# Substitutions in an antibody Fv designed against MauD

The target was the thioredoxin domain of methylamine utilization protein MauD from Methylorubrum extorquens.

Target sequence: PDVGDAAPTFDLPDHSGAMVRIGGPSALKRPTLLMFTAPTCPVCDKLFPLIKSIARAEKFSVVMISDGQPDEHQRFLAKHELGDIRYVVSAEVGMAFQVGKIPYGVLLDPEGVIRAKGLTNTREHLESLLEADKS

Starting Fv, with heavy (H:) and light (L:) chains each numbered sequentially: VH: QVQLVQSGAEVKKPGASVKVSCKASGYTSNGNVVHWVRQAPGQGLEWMGRINTKLNVTKYAPRLQDRVTMTRDTSTSTVYMELSSLRSEDTAVYYCARMQPKLPDYWGQGTTVTVSS VL: DVVMTQSPLSLPVTLGQPASISCKSSQSLLNDNGNSQLNWFQQRPGQSPRRLIYWASKRDSGVPDRFSGSGSGTDFTLKISRVEAEDVGVYYCMQTLASPNTFGQGTRLEIK

A model of the two together, with the target as the first chain:
């Protein structure tokens, strides 16, 4: 899917066992950042505190969509407090969004429409992605 | 048919530790998260924390964070809750539970831990 | 911590009559998917708890349809349309949106 398209939808359990809907309208009427990652990705490790800080300050939801081995996820999650961030393990979501390289961000508006997408290899890439929600 | 079977009752002195086991019997792929909940005599339910057995990641109630450890053994489908530096206030029945939405909930039979001087 | 307040704490009911239990949370339990993360549990004397309701209003399989949950956000109600002898016990609401997860104080239902 491209910018301006409705995102594909999924219902999956997150790290806490709670069900997460990816895509579709936000009941809290706020944007959602989908971050496609791997637990062994050093860039993802460095960007995570920034994502958490910006999400709280700007009041948007974050769903981390990761793939990897169980012990790799454990190590990542032992290092980082998720707070309100939802952590989902699924290869299928990345395929539906046509994600070829990571870290990759997809910004959804409150209706589940894709506003921006792209690689987020740097702080500047992430910030540029998030500015697309503004004019 | 899934059952959660817990280890037997324990009597402990203040300052000791207790480790309670919770084994799933009867196979299921029902959920990955096990909660631990305790109930002091005549009191309500208190959430202690959870462990995601697939990801091996835990979250503990802040009041217990310094004293509680939850672990799992996937080969035996068993989770463990260990509470250290026991006090008389820790006297309670300890439950393990699976309570994922849209899936059946399961509770262990409870394990009585008595802490007395 | 999210505080869950139940009322009444003691509920004597005549057999066959309706019962209603209130649960109020100190903050909204609505998640981004539109579900209120509020559960209701029943604990019969001498037994482990059993979930009756998840997401405020969804009845678990095997739970009699005389039990119903309603409410959204901060105010929730469990209703029993006709109380039976087997319904004696303590009822708890529990929120799972925020960490730590928290329970209400419990409501003791008795047949008078």
């Amino acid at each position: 899917p491209d910018v301006g398209d409705a995102a594909p939808t999924f219902d999956l359990p997150d790290h806490s066992g709670a069900m997460v809907r990816i895509g579709g309208p936000s009941a809290l009427k706020r944007p959602t950042l989908l971050m496609f990652t791997a637990p062994t990705c050093p860039v993802c490790d460095k960007l995570f505190p920034l994502i958490k800080s910006i999400a709280r300050a700007e009041k948007f939801s974050v769903v981390m969509i990761s793939d990897g081995q169980p012990d790799e996820h454990q190590r990542f999650l032992a290092k980082h407090e998720l707070g309100d961030i939802r952590y989902v393990v699924s290869a299928e979501v990345g395929m539906a969004f046509q994600v070829g390289k990571i870290p990759y961000g997809v910004l959804l508006d409150p209706e589940g429409v894709i506003r921006a997408k792209g690689l987020t290899n740097t702080r500047e890439h992430l910030e540029s992605l998030l500015e697309a929600d503004k004019s | 048919q899934v059952q959660l079977v817990q280890s037997g009752a324990e009597v402990k002195k203040p300052g000791a530790s207790v480790k309670v086991s919770c084994k799933a019997s009867g196979y299921t792929s029902n959920g990955n998260v096990v909660h631990w909940v305790r109930q002091a005599p005549g009191q309500g339910l208190e959430w202690m924390g959870r462990i995601n057995t697939k990801l091996n990641v835990t979250k503990y109630a802040p009041r217990l964070q310094d004293r509680v450890t939850m672990t799992r053994d996937t080969s035996t489908s068993t989770v463990y809750m260990e509470l250290s530096s026991l006090r008389s206030e820790d006297t309670a029945v300890y439950y393990c539970a699976r309570m994922q939405p849209k899936l059946p909930d399961y509770w262990g039979q409870g394990t009585t831990v008595t802490v007395s001087s | 911590d999210v505080v869950m307040t139940q009322s009444p704490l003691s509920l004597p009911v005549t057999l066959g009559q309706p019962a209603s239990i209130s649960c109020k949370s100190s903050q909204s339990l609505l998640n981004d998917n539109g579900n209120s993360q509020l559960n209701w549990f029943q604990q019969r004397p001498g037994q482990s708890p059993r979930r009756l309701i998840y997401w405020a209003s969804k009845r678990d399989s095997g739970v009699p349809d005389r039990f119903s949950g309603s409410g959204s956000g901060t105010d929730f109600t469990l209703k029993i349309s006709r109380v039976e002898a087997e319904d004696v016990g303590v009822y708890y609401c529990m929120q799972t949106l925020a960490s730590p997860n928290t329970f209400g104080q419990g409501t003791r239902l008795e047949i008078k």

All structures and binding effects described here were predicted computationally, and none was measured.

## 1. L:Pro100→Thr

L:Pro100→Thr, in CDR-L3, was predicted to strengthen binding relative to the starting design. Neither proline nor threonine made steady contact with the target, so contacts did not explain the gain. Removing proline's backbone constraint may have helped indirectly. This candidate became the running best.

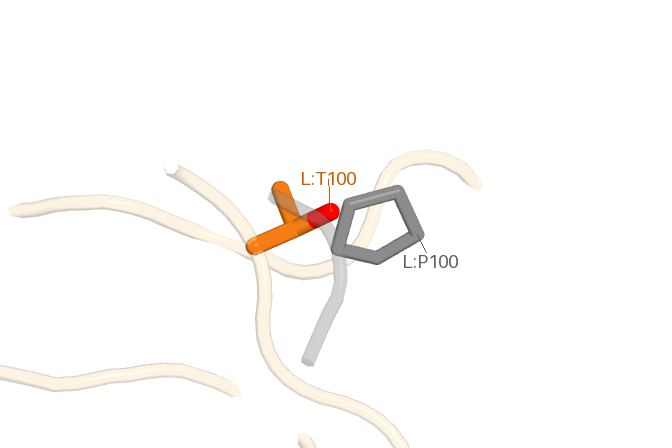
L:Pro100→Thr, with the old side chain gray and the new one orange; target residues, blue in close-ups, are too distant to appear here. The close-ups each come from a single predicted structure, whose polar contacts are dashed; the discussion ignores those that don't recur across predictions.

## 2. H:Arg50→Thr

With H:Arg50→Thr in CDR-H2, computed binding went down sharply. Arginine had rested against Ser16 in a target loop, and the candidate had no reliable bound arrangement. Threonine was probably too short to replace that contact, and arginine was retained.

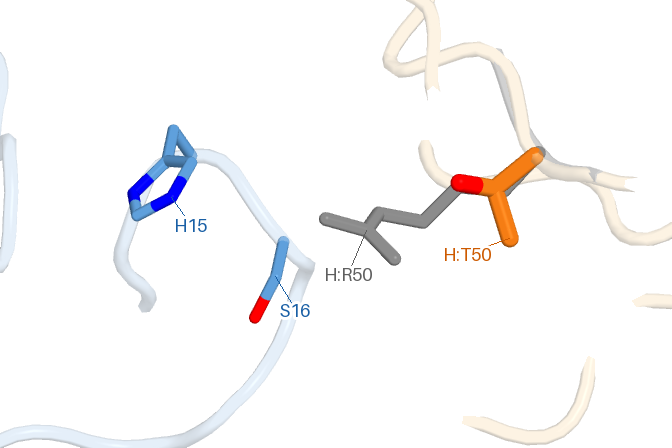
H:Arg50→Thr overlaid on the earlier pose, beside target His15 and Ser16.

## 3. H:Asn32→Gly and H:Val57→Ile

Combining H:Asn32→Gly in CDR-H1 with H:Val57→Ile in CDR-H2 reduced predicted binding. Isoleucine kept valine's contact with target Leu77 and also reached target His15, while neither residue at H:32 steadily engaged the target. These contacts did not account for the loss, which could have come from either substitution. Both were dropped.

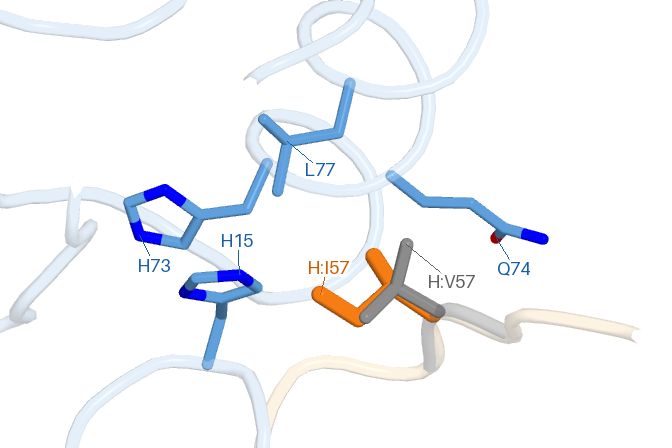
H:Val57→Ile with target His15, His73, Gln74 and Leu77.

## 4. H:Asn52→Thr and H:Lys54→Thr

The candidate carrying H:Asn52→Thr and H:Lys54→Thr, both in CDR-H2, was expected to be a much weaker binder. Asparagine had hydrogen-bonded to the backbone of target His15, whereas lysine had only grazed target Pro70. The new complex could not be modelled with confidence and was set aside. Loss of the hydrogen bond was a plausible cause, though the two effects could not be separated.

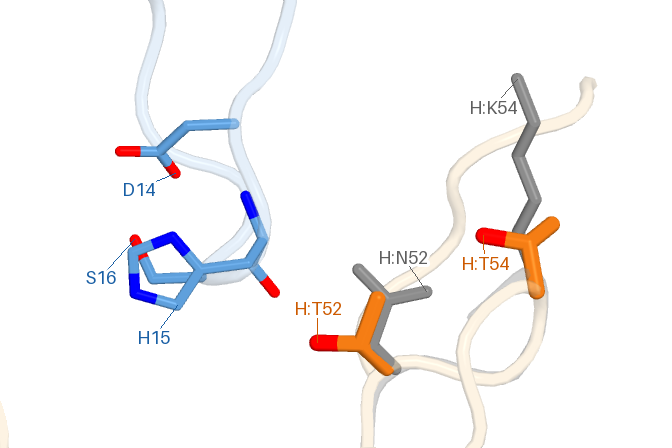
H:Asn52→Thr and H:Lys54→Thr overlaid on the earlier pose, near target Asp14, His15 and Ser16.

## 5. H:Lys54→Tyr

H:Lys54→Tyr gave far lower predicted affinity. Lysine's marginal contact with target Pro70 offered little explanation, and the candidate's placement was uncertain. A rigid aromatic ring may have fitted poorly where a flexible chain could bend away. Lysine stayed.

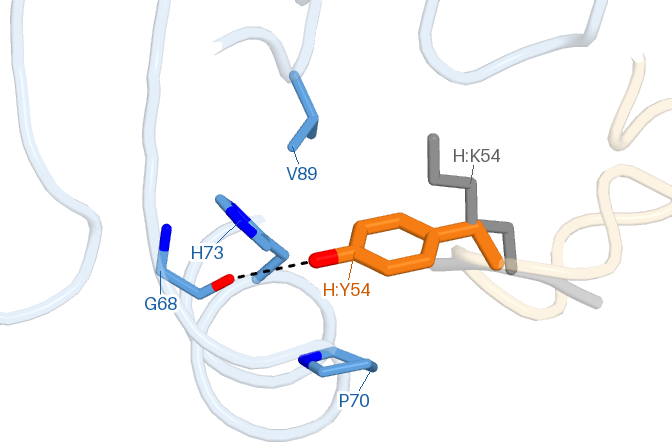
H:Lys54→Tyr with target Gly68, Pro70, His73 and Val89.

## 6. H:Val33→Ala and H:Asn52→Arg

Together, H:Val33→Ala in CDR-H1 and H:Asn52→Arg were predicted to weaken binding greatly. Valine had lain against target Ser16, next to the asparagine's bond to the target His15 backbone. No dependable complex emerged, perhaps because shrinking one side chain and enlarging the other spoiled the fit to this loop. Neither was kept.

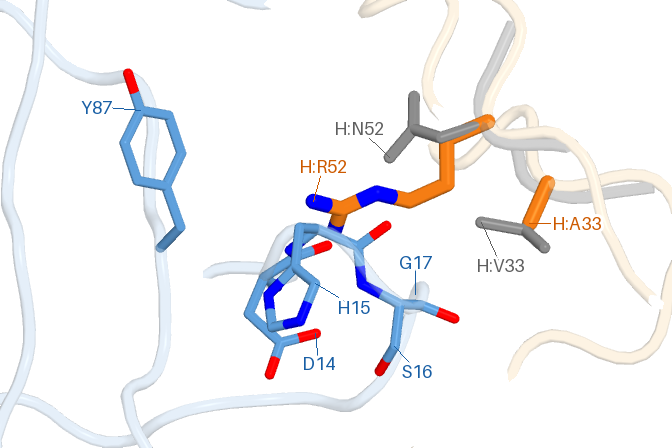
H:Val33→Ala and H:Asn52→Arg overlaid on the earlier pose, with target Asp14 to Gly17 and Tyr87.

## 7. H:Val57→Lys

After H:Val57→Lys, predicted binding was greatly reduced. Valine had made a nonpolar contact with Leu77 on a target helix, and the lysine variant could not be placed reliably. A long, charged side chain probably suited that leucine surface poorly. Valine was retained.

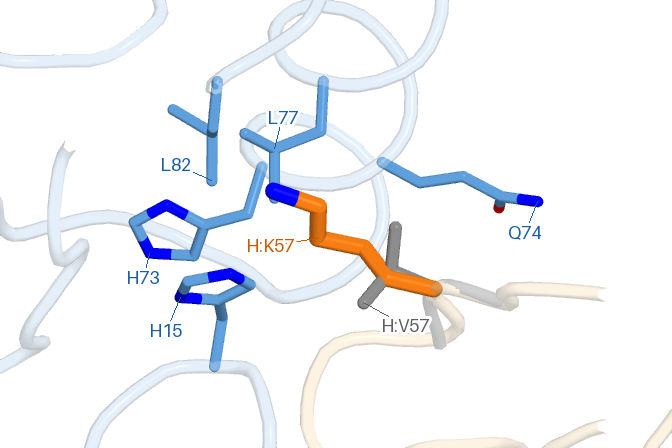
H:Val57→Lys overlaid on the earlier pose, with target His15, His73, Gln74, Leu77 and Leu82.

## 8. L:Leu30→Phe

L:Leu30→Phe, in CDR-L1, lowered predicted affinity. Leucine had packed against Leu28 in a target loop, whereas phenylalanine met target Ala27 instead. H:Val33 also lost its contact with target Ser16. The larger, flat ring apparently could not reproduce the fit between the two leucines, and it was not adopted.

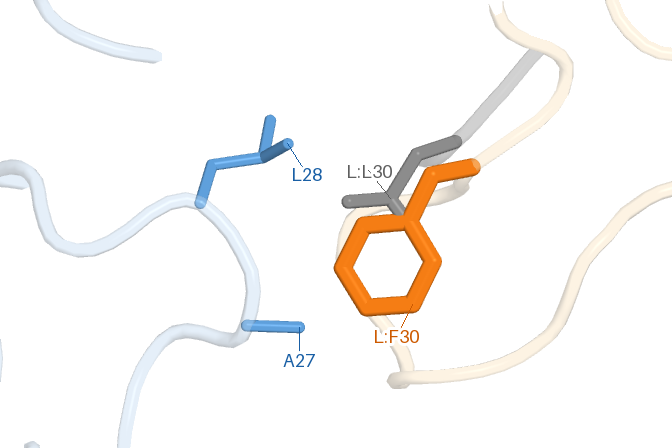
L:Leu30→Phe with target Ala27 and Leu28.

## 9. L:Asp32→Lys

The charge reversal L:Asp32→Lys, in CDR-L1, was predicted to weaken binding severely. Aspartate had contacted target Leu28 and formed a backbone-to-backbone hydrogen bond with target Ala27. The candidate lacked a well-defined binding mode and was discarded. Lysine could in principle make the same backbone bond, so its length or charge was the likelier problem.

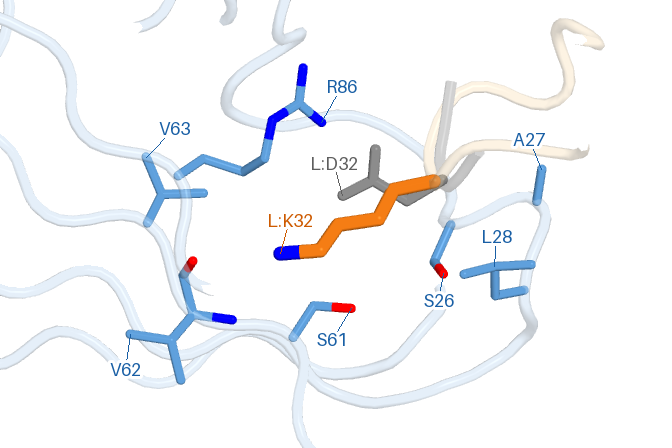
L:Asp32→Lys overlaid on the earlier pose, among target residues including Ser26, Ala27, Leu28 and Arg86.

## 10. H:Gln100→Glu

With H:Gln100→Glu in CDR-H3, computed binding went up. Glutamine had lightly touched target Gly17 and Met19, and glutamate made no steady contact in this model. The two are nearly identical in shape, so the added negative charge may have mattered, although no direct interaction showed this. The candidate became the running best.

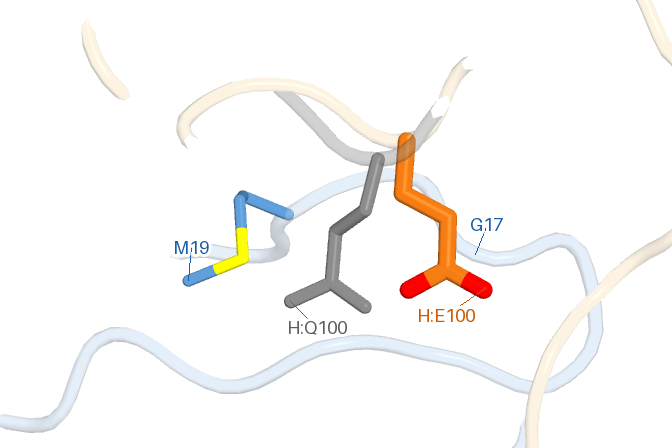
H:Gln100→Glu with target Gly17 and Met19.

## 11. L:Asn31→Asp and L:Asn33→Tyr

The CDR-L1 pair L:Asn31→Asp and L:Asn33→Tyr was expected to give a weaker binder. L:Asn31 had hydrogen-bonded to target Arg86 and the backbone of target Met19, but aspartate only brushed target Met19, Ala27 and Leu28. Tyrosine widened the packing at L:33 from target Arg21 to include Met19 and Val20. The lost hydrogen bonds may have outweighed the added packing, though neither substitution was tested alone. Both were dropped.

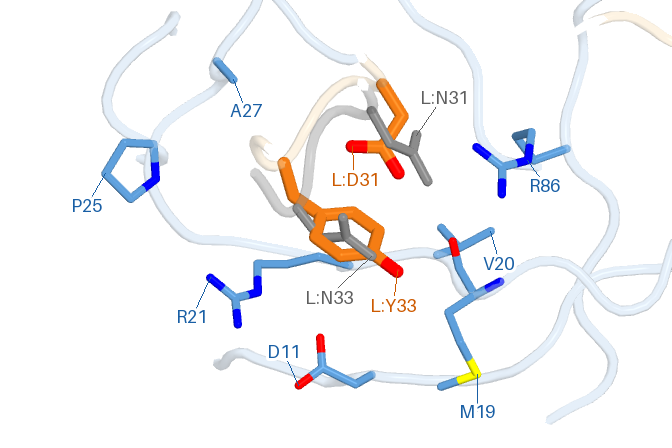
L:Asn31→Asp and L:Asn33→Tyr among target residues including Met19, Val20, Arg21 and Arg86.

## 12. L:Gln37→Glu and L:Arg59→Gln

Pairing L:Gln37→Glu in CDR-L1 with L:Arg59→Gln in CDR-L2 improved predicted binding. Neither original residue had steadily contacted the target. The new glutamate just reached target Ala18 and Met19, L:Gln59 made no lasting contact, and L:Ala98 in CDR-L3 gained packing against target Arg86. That contact or the more negative net charge may have helped, but neither substitution could be credited alone. Both joined the running best.

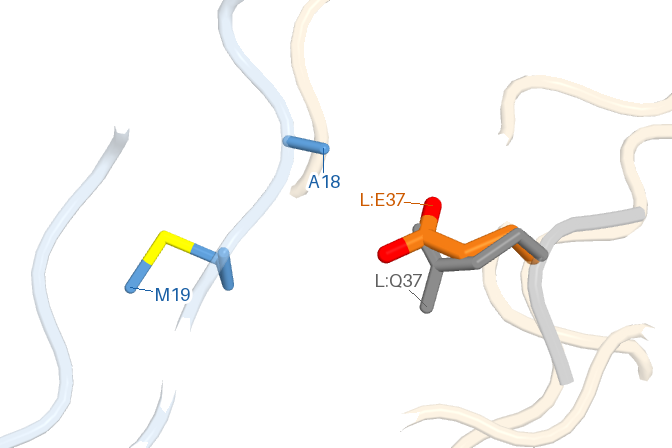
L:Gln37→Glu with target Ala18 and Met19.

## 13. H:Arg50→Tyr and H:Asn52→Glu

For H:Arg50→Tyr with H:Asn52→Glu, predicted affinity was far lower. The original residues had engaged target Ser16 and the His15 backbone, and their replacements yielded no trustworthy complex. Glutamate lacks asparagine's side-chain hydrogen-bond donor and tyrosine is less flexible than arginine, so either could have disturbed the fit. The running best was unchanged.

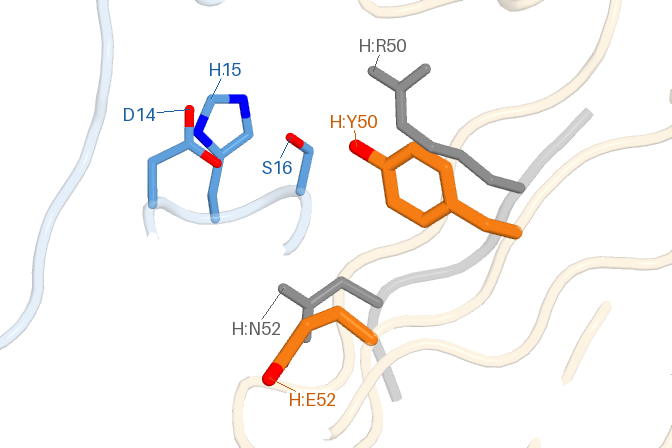
H:Arg50→Tyr and H:Asn52→Glu with target Asp14, His15 and Ser16.

## 14. H:Val33→Trp and L:Leu30→Asn

When H:Val33→Trp was combined with L:Leu30→Asn, computed binding went down steeply. In the running best, valine skimmed target His15, Ser16 and Gly17, and leucine sat against target Leu28. The candidate's position was unresolved. Crowding by tryptophan, loss of the nonpolar leucine contact, or both may have been responsible, and neither change was carried forward.

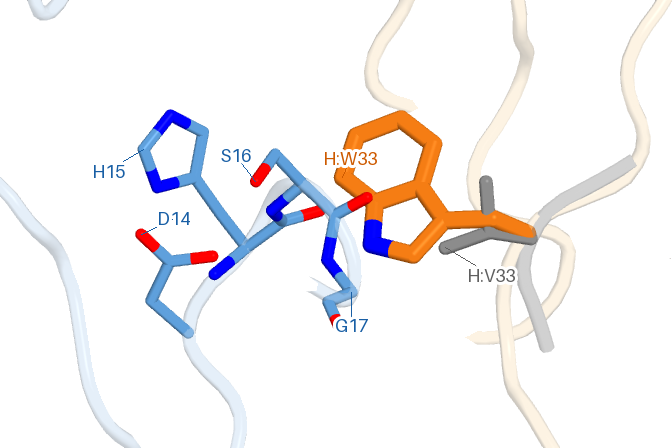
H:Val33→Trp overlaid on the earlier pose, with target Asp14 to Gly17.

## 15. H:Arg50→Ser and L:Asp32→Trp

H:Arg50→Ser together with L:Asp32→Trp greatly reduced predicted binding. Arginine had contacted target Ser16, while aspartate had hydrogen-bonded to target Ser26 and the Ala27 backbone and touched Leu28. No convincing complex formed, and the pair was rejected. The result matched the earlier single substitutions at both positions, suggesting that the fit to both target loops had suffered.

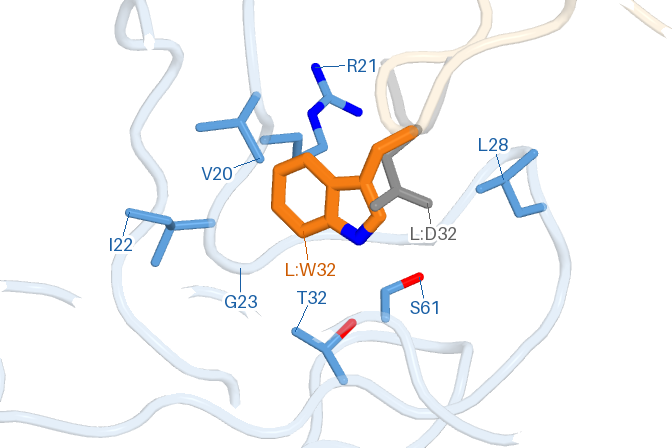
L:Asp32→Trp overlaid on the earlier pose, with target Val20 to Gly23, Leu28, Thr32 and Ser61.

## 16. H:Asn52→Thr and H:Glu100→Arg

The candidate with H:Asn52→Thr and H:Glu100→Arg was expected to be a far weaker binder. In the running best, asparagine bonded to the target His15 backbone, and glutamate now rested on target Gly17. The new contacts could not be assigned reliably. Either a lost hydrogen bond or a bulky positive residue in CDR-H3 could have caused the drop. Neither substitution was kept.

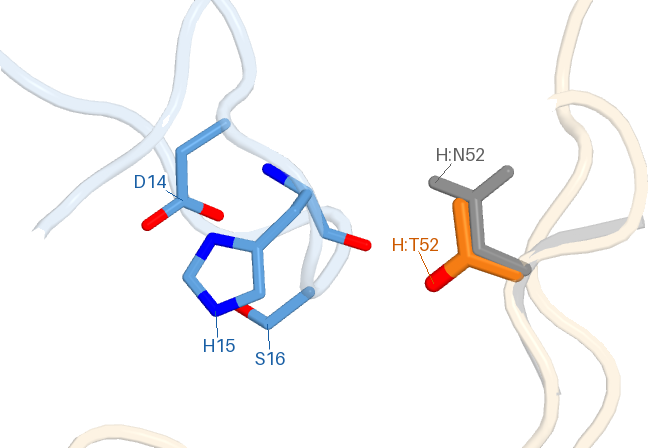
H:Asn52→Thr overlaid on the earlier pose, with target Asp14, His15 and Ser16.

## 17. H:Leu55→Val

H:Leu55→Val, in CDR-H2, was predicted to weaken binding greatly. Leucine had nestled against target His15, His73 and Leu77. Valine kept these partners and added target Tyr87, but the Fv shifted. H:Arg50 and H:Asn52 gained hydrogen bonds to the backbones of target Ser16 and Asp14, respectively, and H:Lys54 met target Val89.

Meanwhile, H:Arg50, H:Val57 and H:Glu100 lost their respective packing against target Ser16, Leu77 and Gly17. The shorter side chain may have drawn the Fv into a poorer overall fit despite the new contacts. Leucine was retained.

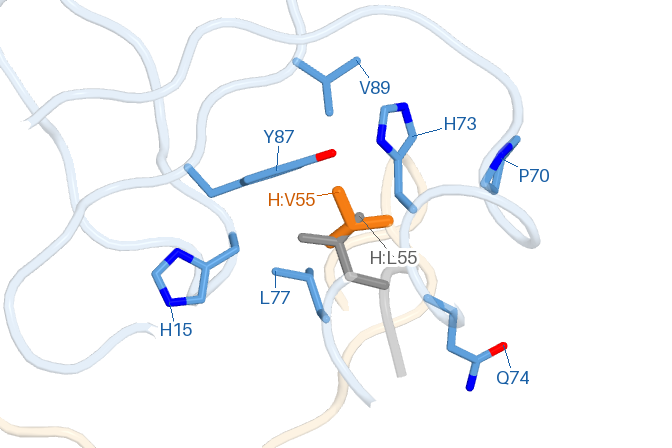
H:Leu55→Val among target residues including His15, His73, Leu77 and Tyr87.

## Final design and the target's preferences

Candidate 12 was the best overall. It carried H:Gln100→Glu, L:Gln37→Glu, L:Arg59→Gln and L:Pro100→Thr, and had a confidently modelled interface and far higher predicted affinity than the starting design.

Final sequence: VH: QVQLVQSGAEVKKPGASVKVSCKASGYTSNGNVVHWVRQAPGQGLEWMGRINTKLNVTKYAPRLQDRVTMTRDTSTSTVYMELSSLRSEDTAVYYCARMEPKLPDYWGQGTTVTVSS VL: DVVMTQSPLSLPVTLGQPASISCKSSQSLLNDNGNSELNWFQQRPGQSPRRLIYWASKQDSGVPDRFSGSGSGTDFTLKISRVEAEDVGVYYCMQTLASTNTFGQGTRLEIK

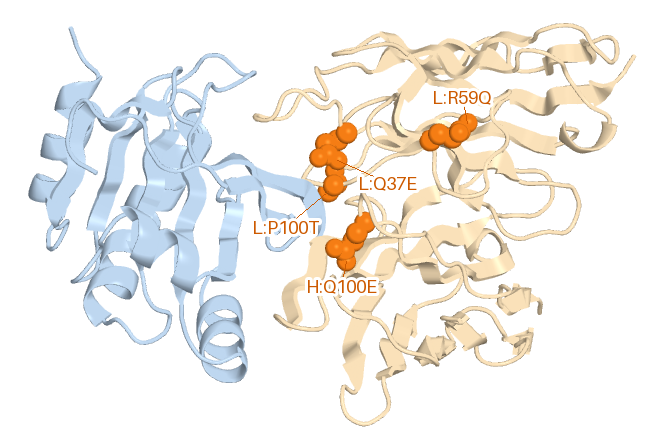
The final complex, with the target pale blue, the binder pale orange and side chains that differ from the start as orange spheres.

The predictions favored keeping CDR-H2 as it began. At the target's His15 and Ser16 loop, this meant a long arginine at H:50 and a small hydrogen-bonding amide at H:52, although H:52 was only ever changed alongside another position. Toward the target helix, it meant aliphatic side chains of the original size, H:Leu55 and H:Val57. H:Asn56, the backbone of H:Lys54 and framework H:Arg72 completed this side by engaging target Gln74.

On the light chain, the predictions favored aliphatic L:Leu30 and small, acidic L:Asp32 against the target loop from Ser26 to Leu28. They also preferred the asparagine pair at L:31 and L:33, the latter lying on target Arg21. L:Trp55 and L:Ala98 covered target Met19 and Arg86, respectively, but were never varied.

Predicted gains came from positions with little or no initial target contact, through replacing the CDR-L3 proline and through changes that made the periphery more negative. Candidates that put acids at the hydrogen-bonding positions H:52 or L:31, each with a second change, did not share this benefit. The models argued against shortening H:Arg50 or H:Leu55, placing lysine at H:57 or L:32, and introducing aromatic bulk at H:54 or L:30. Extra contacts alone did not reliably signal better predicted binding.